Mutating a nanobody against a sigma-70 region 4 protein

The target is an RNA polymerase sigma-70 region 4 domain-containing protein from Bacillota.

Target sequence: MKTFSMIREDLKNIRYYYSRQKEMTNSARIVGESTILKTIEAYNAAICQASPKLYELYVCMYVENKTQEAAAEEFGYAREHITRLNKQLLRFLQNHLTA

Starting nanobody, numbered sequentially along the chain: EVQLVESGGGVVQPGGSLRLSCAASGFFLFFRIMYWYRQAAGIERELIASINYAGIIEYVDSVKGRFTISRDNSENTMYLQMNSLRAEDTGLYYCARLKTAKLVPFGEVSPGYLYWGQGTLVTVSS

This is the structural model for those sequences.
């Protein structure tokens, strides 16, 4: 079972991957591709089982690279609520990721 | 910027087939609910099909069994395979995406809350 710290590190790497998608080369696919792509594959499989709110938050923050403030504005929530939803997302991922 | 570009329209005989494409840019298509609409001359746009992020597909009854949605994540493209085409299928075909990430039930989407493509014309004539 992954810790929250490990999941946060994975989410940071996933966020970086999507932000830099078009800059990755064939070289990146050979050397580091299988590691990050396997992580993304696992997270995508898990998140497809999530509630609509958690799915929307994941996409907004980690795929589309929006800040918590931007997410709060888009969803019509207070920033504190986004923080709570993000904790729920971490707990969901911890329970649904297969090692 | 979100852009949707449809292609693949043309003229076919009744009973024929066409495959439409919707190329997306500015977002990752896989993570969004995507829609196909069509519009006959002088009529409002009609929702005909959708696919969501979980792969759940819905069709209106008039196209069920004849049309098939699919997508290719590596090409960031959605497709509509149209078989057994009829004259009443003639119209301008659009792909669309909700402006927000919020989920809405099939058939409850207001047109004002969608990003639209330019459309591709399908003509079914004998």
């Amino acid at each position: 079972m992954k810790t929250f710290s490990m999941i946060r590190e994975d989410l940071k790497n996933i966020r970086y991957y999507y932000s830099r998608q078009k800059e990755m080369t064939n070289s990146a696919r050979i050397v580091g591709e299988s590691t990050i792509l396997k992580t993304i594959e696992a997270y995508n499989a898990a998140i497809c089982q999530a509630s609509p709110k958690l799915y929307e938050l994941y996409v907004c923050m980690y795929v589309e690279n929006k800040t918590q403030e931007a997410a709060a504005e888009e969803f019509g929530y207070a920033r504190e609520h986004i923080t709570r939803l993000n904790k729920q997302l971490l707990r969901f991922l911890q329970n649904h990721l297969t090692a | 910027e979100v852009q949707l570009v449809e292609s693949g329209g043309g003229v076919v005989q009744p009973g024929g087939s066409l495959r439409l494409s919707c190329a997306a840019s500015g977002f990752f298509l896989f993570f969004r609910i995507m829609y196909w609409y069509r519009q006959a001359a002088g009529i409002e746009r009609e929702l005909i099909a959708s696919i969501n992020y979980a792969g759940i597909i819905e069709y209106v009854d008039s196209v069920k069994g004849r049309f098939t949605i699919s997508r290719d994540n590596s090409e960031n493209t959605m497709y509509l395979q149209m078989n057994s085409l009829r004259a009443e299928d003639t119209g301008l075909y659009y792909c669309a995406r909700l402006k927000t990430a919020k989920l809405v039930p099939f058939g409850e989407v207001s047109p004002g809350y969608l990003y639209w493509g330019q459309g591709t014309l399908v003509t079914v004539s004998s």

Every structure and binding effect here comes from a prediction model, so each is a plausible guess rather than a measurement.

1. F31L and Y53M together are predicted to weaken binding. In the starting nanobody, F31 in the CDR1 loop rests against target Y18, N44, V59 and V63, while Y53 in CDR2 lies on target Y55. The variant has no reliable placement on the target. Lost aromatic packing may be responsible, but the two mutations cannot be separated. The start remains the running best.

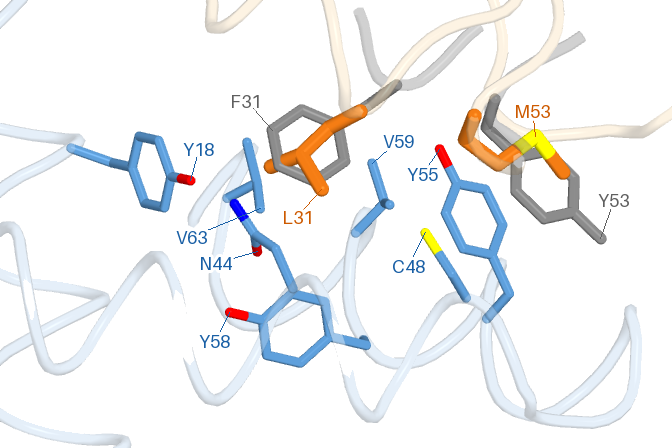
F31L and Y53M, with old side chains in gray, new ones in orange and target residues, including Y18, Y55, V59 and V63, in blue. Only one of the repeated predictions is pictured each time, with dashes for its possible hydrogen bonds; some don't hold up in repeat predictions, and the text doesn't count them.

2. R32K, in CDR1, leaves predicted binding about the same. Arginine and lysine both form a salt bridge with target E64, so either positive side chain seems to serve. The running best keeps R32.

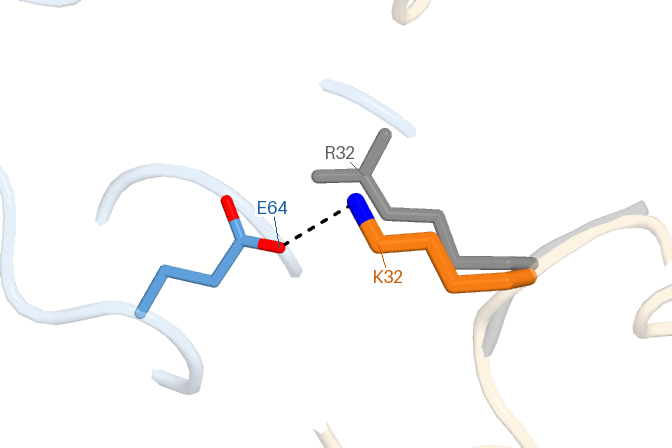
R32K beside target E64.

3. For F28M with Y53F, the predicted effect is negative. Nanobody F28, in CDR1, had been nestled against target Y18, Q21 and V63, and the variant's binding position is uncertain. It gives up a ring at position 28 and a hydroxyl at 53, and either loss could matter. Neither mutation is kept.

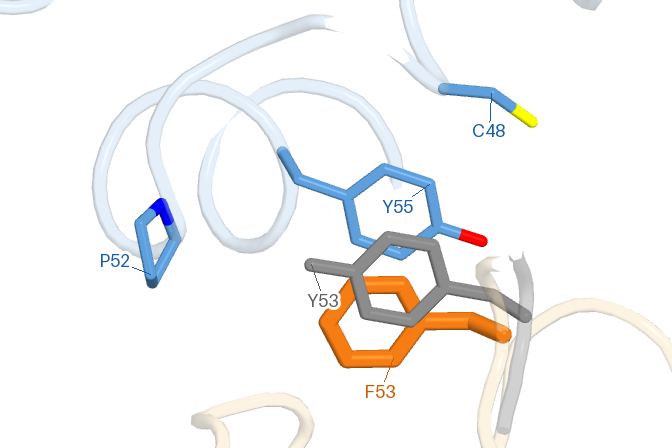
Y53F overlaid on the earlier pose, near target C48, P52 and Y55.

4. R32Y and K102H are predicted to strengthen binding. Nanobody Y32 replaces the salt bridge to target E64 with a hydrogen bond, suggesting that a neutral donor is enough there. In CDR3, H102 stays against target E56 and F75, and hydrogen bonds to target E74 instead of the F75 backbone. Nanobody F30 and F31 gain contact with target C48 and Y55, respectively, while F28 leaves target V63. The pair joins the running best.

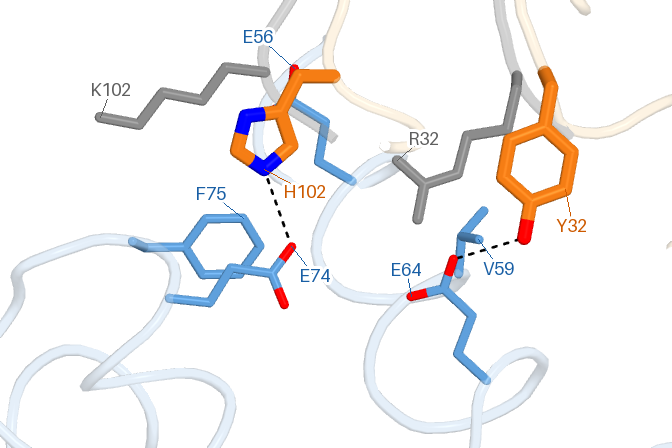
R32Y and K102H among target E56, V59, E64, E74 and F75.

5. F31L with Y32D has a strongly negative predicted effect. No convincing complex emerges to replace the packing of nanobody F31 and the hydrogen bond from Y32 to target E64. Aspartate would put a negative charge near that glutamate, so repulsion is a plausible cause, though F31L may contribute. Both are discarded.

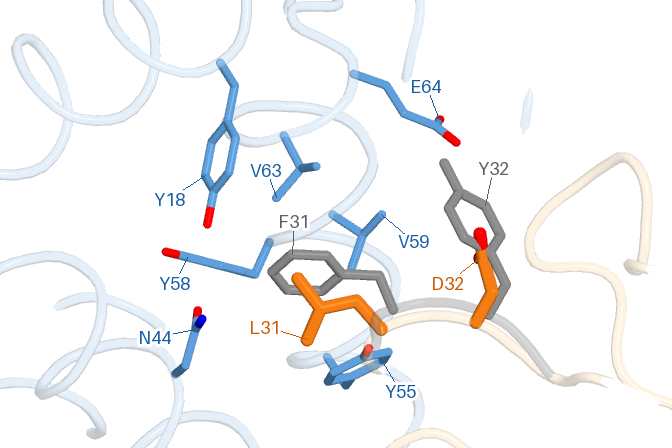
F31L and Y32D overlaid on the earlier pose, near target Y18, Y55, V59, V63 and E64.

6. Y32V and H102F are predicted to weaken binding greatly. In the running best, which stays as it is, these positions hydrogen bond to target E64 and E74. Neither new side chain can donate such a bond, which may explain why the variant cannot be placed with confidence.

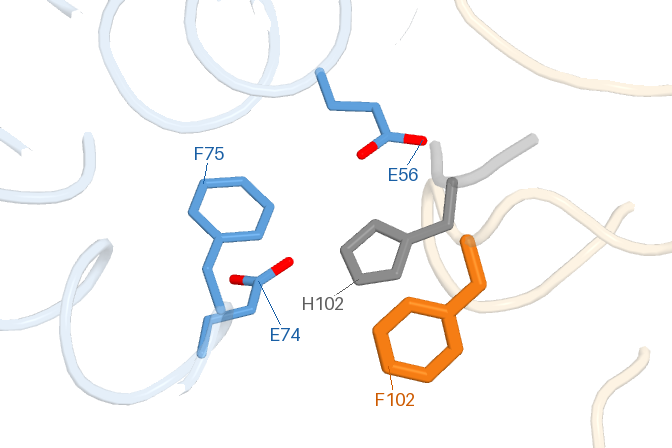
H102F overlaid on the earlier pose, near target E56, E74 and F75.

7. Y53L alone sharply weakens predicted binding and is dropped. The nanobody's tyrosine had covered target C48 and Y55, and with leucine the arrangement of the complex is unclear. Being hydrophobic is apparently not enough here: the flat ring, its hydroxyl or both seem to matter.

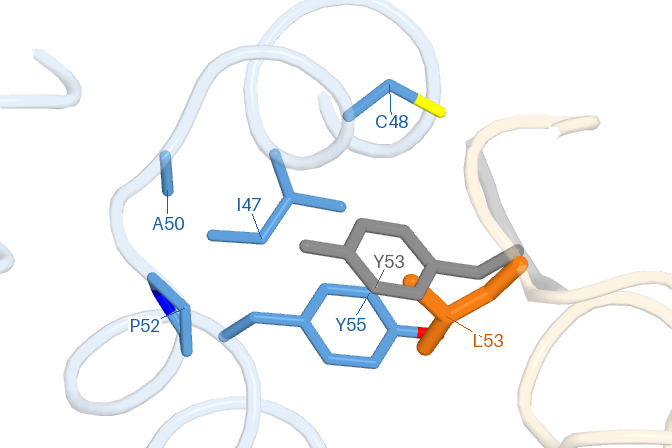
Y53L overlaid on the earlier pose, near target I47, C48, A50, P52 and Y55.

8. With F30Q and H102K, the predicted effect is positive. In CDR1, F30 had pressed on target N44 and C48, whereas Q30 only grazes target N44 and Y55. The restored K102 lies against target E56 and makes a backbone hydrogen bond to it. Nanobody F28 gains target K22 and V63, but F31 loses its packing on target Y55 and L103 its bond to target E56. These mixed changes offer no clear explanation. Both mutations carry forward.

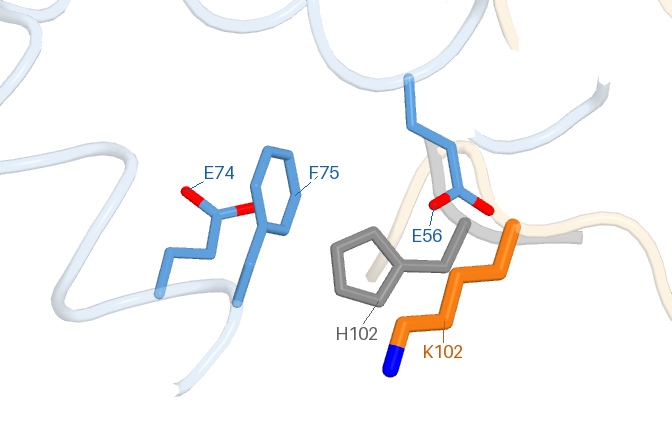
H102K beside target E56, E74 and F75.

9. F31Q plus A101V is predicted to weaken binding severely. Glutamine brings a polar amide to where nanobody F31 met the hydrophobic target residues V59 and V63. Valine adds bulk in CDR3, where A101 only brushed target Y55, E56 and V59. Either could be harmful, but there is no trustworthy pose to inspect. The running best is unchanged.

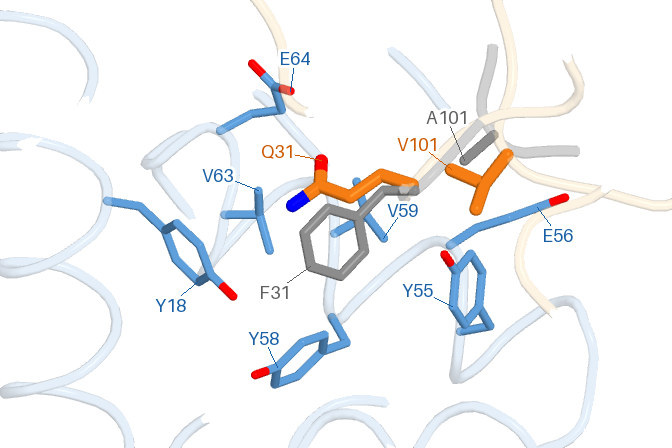
F31Q and A101V overlaid on the earlier pose, near target Y18, Y55, E56, V59 and V63.

10. The predicted effect of F28N is large and negative. The nanobody's phenylalanine had spanned target Y18, Q21, K22 and V63, while asparagine offers just a hydrogen bond to target Q21. That bond probably cannot repay the loss of a broad nonpolar surface, and F28 stays.

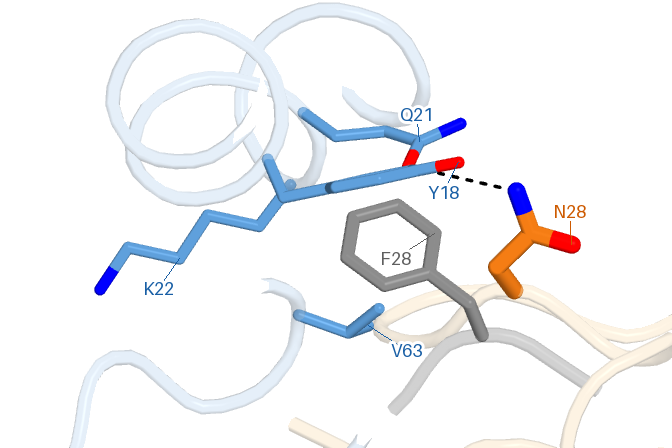
F28N with target Y18, Q21, K22 and V63.

11. A101G is predicted to strengthen binding. Where alanine made only glancing contact, nanobody G101 forms a backbone hydrogen bond to target E56. Nanobody F28 also gains a backbone bond to target E64, T100 a hydrogen bond to target E74, and Y32 contact with target V59. Packing is lost between Y53 and target C48, and between K102 and target E56. Glycine's small size and flexibility may let the loop settle more favorably. This becomes the running best.

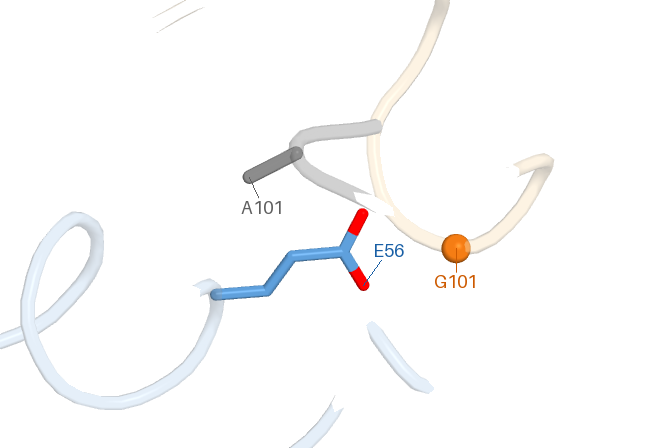
A101G near target E56, with the old binder overlaid on the new pose.

12. Combining F28R and F31L makes predicted binding much weaker. The pair removes two CDR1 rings that both touched target Y18 and V63, and no dependable pose remains. A charged residue at 28 may suit this surface poorly, in line with the result for polar F28N, but its share is not isolated. Neither mutation carries forward.

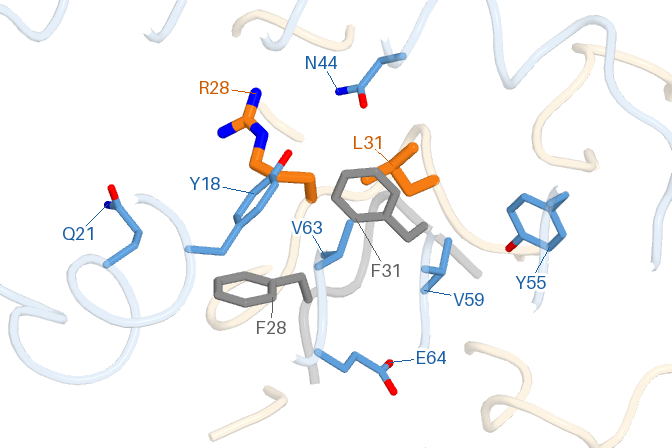
F28R and F31L near target Y18, Q21, Y55, V59 and V63.

13. A54F, in CDR2, has a strongly negative predicted effect. Nanobody A54 makes no consistent contact with the target, yet phenylalanine there leaves the complex poorly defined. Lost contacts cannot explain this, though a large ring might crowd the interface or disturb the neighboring Y53. Alanine is retained.

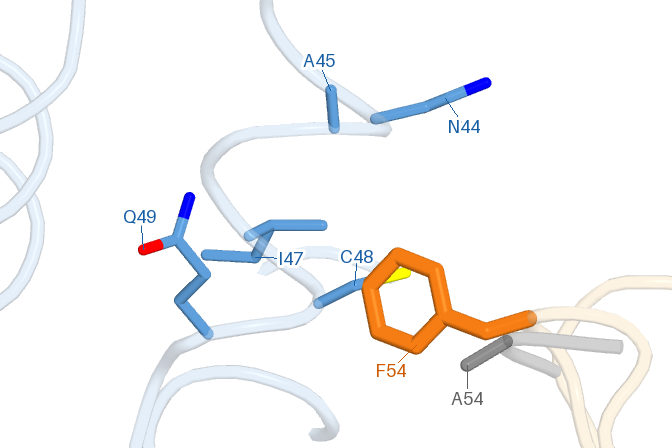
A54F overlaid on the earlier pose, near target N44, A45, I47, C48 and Q49.

14. A54M is predicted to weaken binding. Methionine reaches target C48, and nanobody K102 regains target E56. However, F28 loses its backbone bond to target E64, and T100 loses both its bond and its packing with target E74. Bulk at 54 seems to cost more elsewhere than it earns locally, and the running best stands.

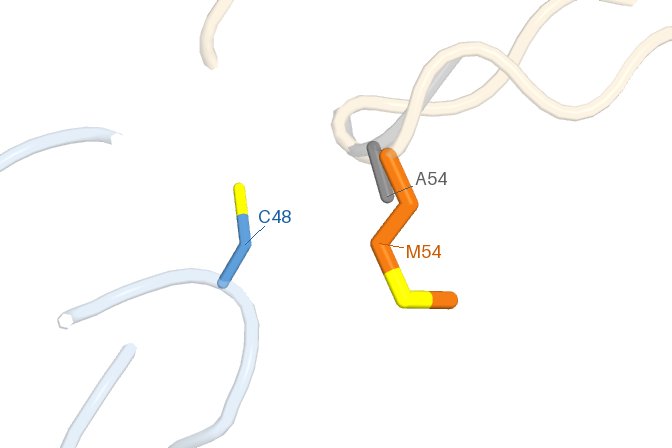
A54M beside target C48.

15. For F31V with L103V, the predicted effect is positive. Nanobody V31 gives up target Y18 and N44 but keeps target V59, V63 and the backbone bond to Y55. In CDR3, V103 retains leucine's contact with target P52 and adds target Y55 and E56, with a backbone bond to the latter. The pose shifts: nanobody F28 trades target Q21, K22 and V63 for I40, Q30 settles on target N44, and Y53 reaches target I47. The smaller side chains may allow this new fit, though neither can be credited alone. The variant becomes the running best.

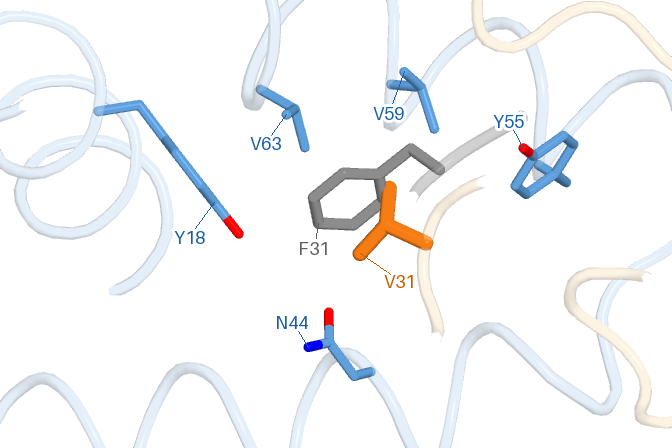
F31V with target Y18, N44, Y55, V59 and V63.

16. K102D is predicted to weaken binding by a wide margin. Nanobody K102 had lain along target E74 and F75, forming a salt bridge with E74. Aspartate reverses the charge and is probably repelled by this acidic patch. The variant finds no credible pose and is set aside.

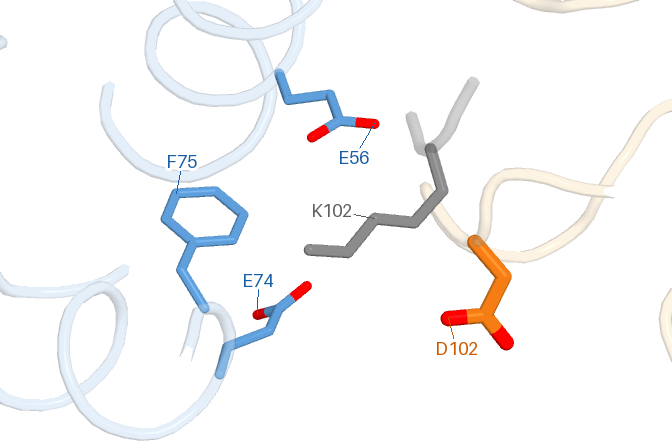
K102D overlaid on the earlier pose, near target E56, E74 and F75.

The best design overall is the variant from trial 15. It differs from the start by F30Q, F31V, R32Y, A101G and L103V, has a confidently modelled interface, and is predicted to bind far better.

Final sequence: EVQLVESGGGVVQPGGSLRLSCAASGFFLQVYIMYWYRQAAGIERELIASINYAGIIEYVDSVKGRFTISRDNSENTMYLQMNSLRAEDTGLYYCARLKTGKVVPFGEVSPGYLYWGQGTLVTVSS

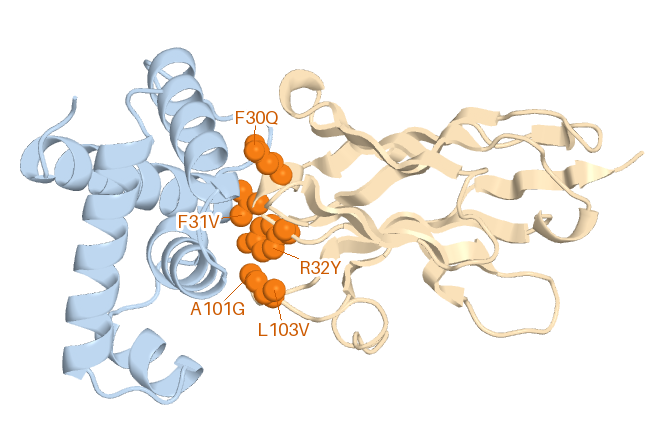
The final complex, with the target in pale blue, the binder in pale orange and side chains that differ from the start as orange spheres.

Against this target, the predictions favor two aromatic anchors. Nanobody F28 sits among target Y17, Y18, L37 and I40, while Y53 covers target I47, C48 and Y55 and hydrogen bonds to the backbone of target A50. They also favor compact hydrophobic residues at 31 and 103, tested as a pair of valines, with V31 against target V59 and V63, and V103 against target P52, Y55 and E56.

The target's acidic residues are best met by hydrogen bond donors or positive charge: Y32 for target E64, and K102 for target E74. Glycine is favored at nanobody position 101, and Q30 supplies a hydrogen bond to the backbone of target N44.

The clearest things to avoid in the binder are a small polar residue at 28, leucine in place of Y53, bulk at 54 and negative charge at 102. Leucine or glutamine at 31, aspartate or valine at 32, and phenylalanine at 102 also look unfavorable, although each appears only alongside another mutation.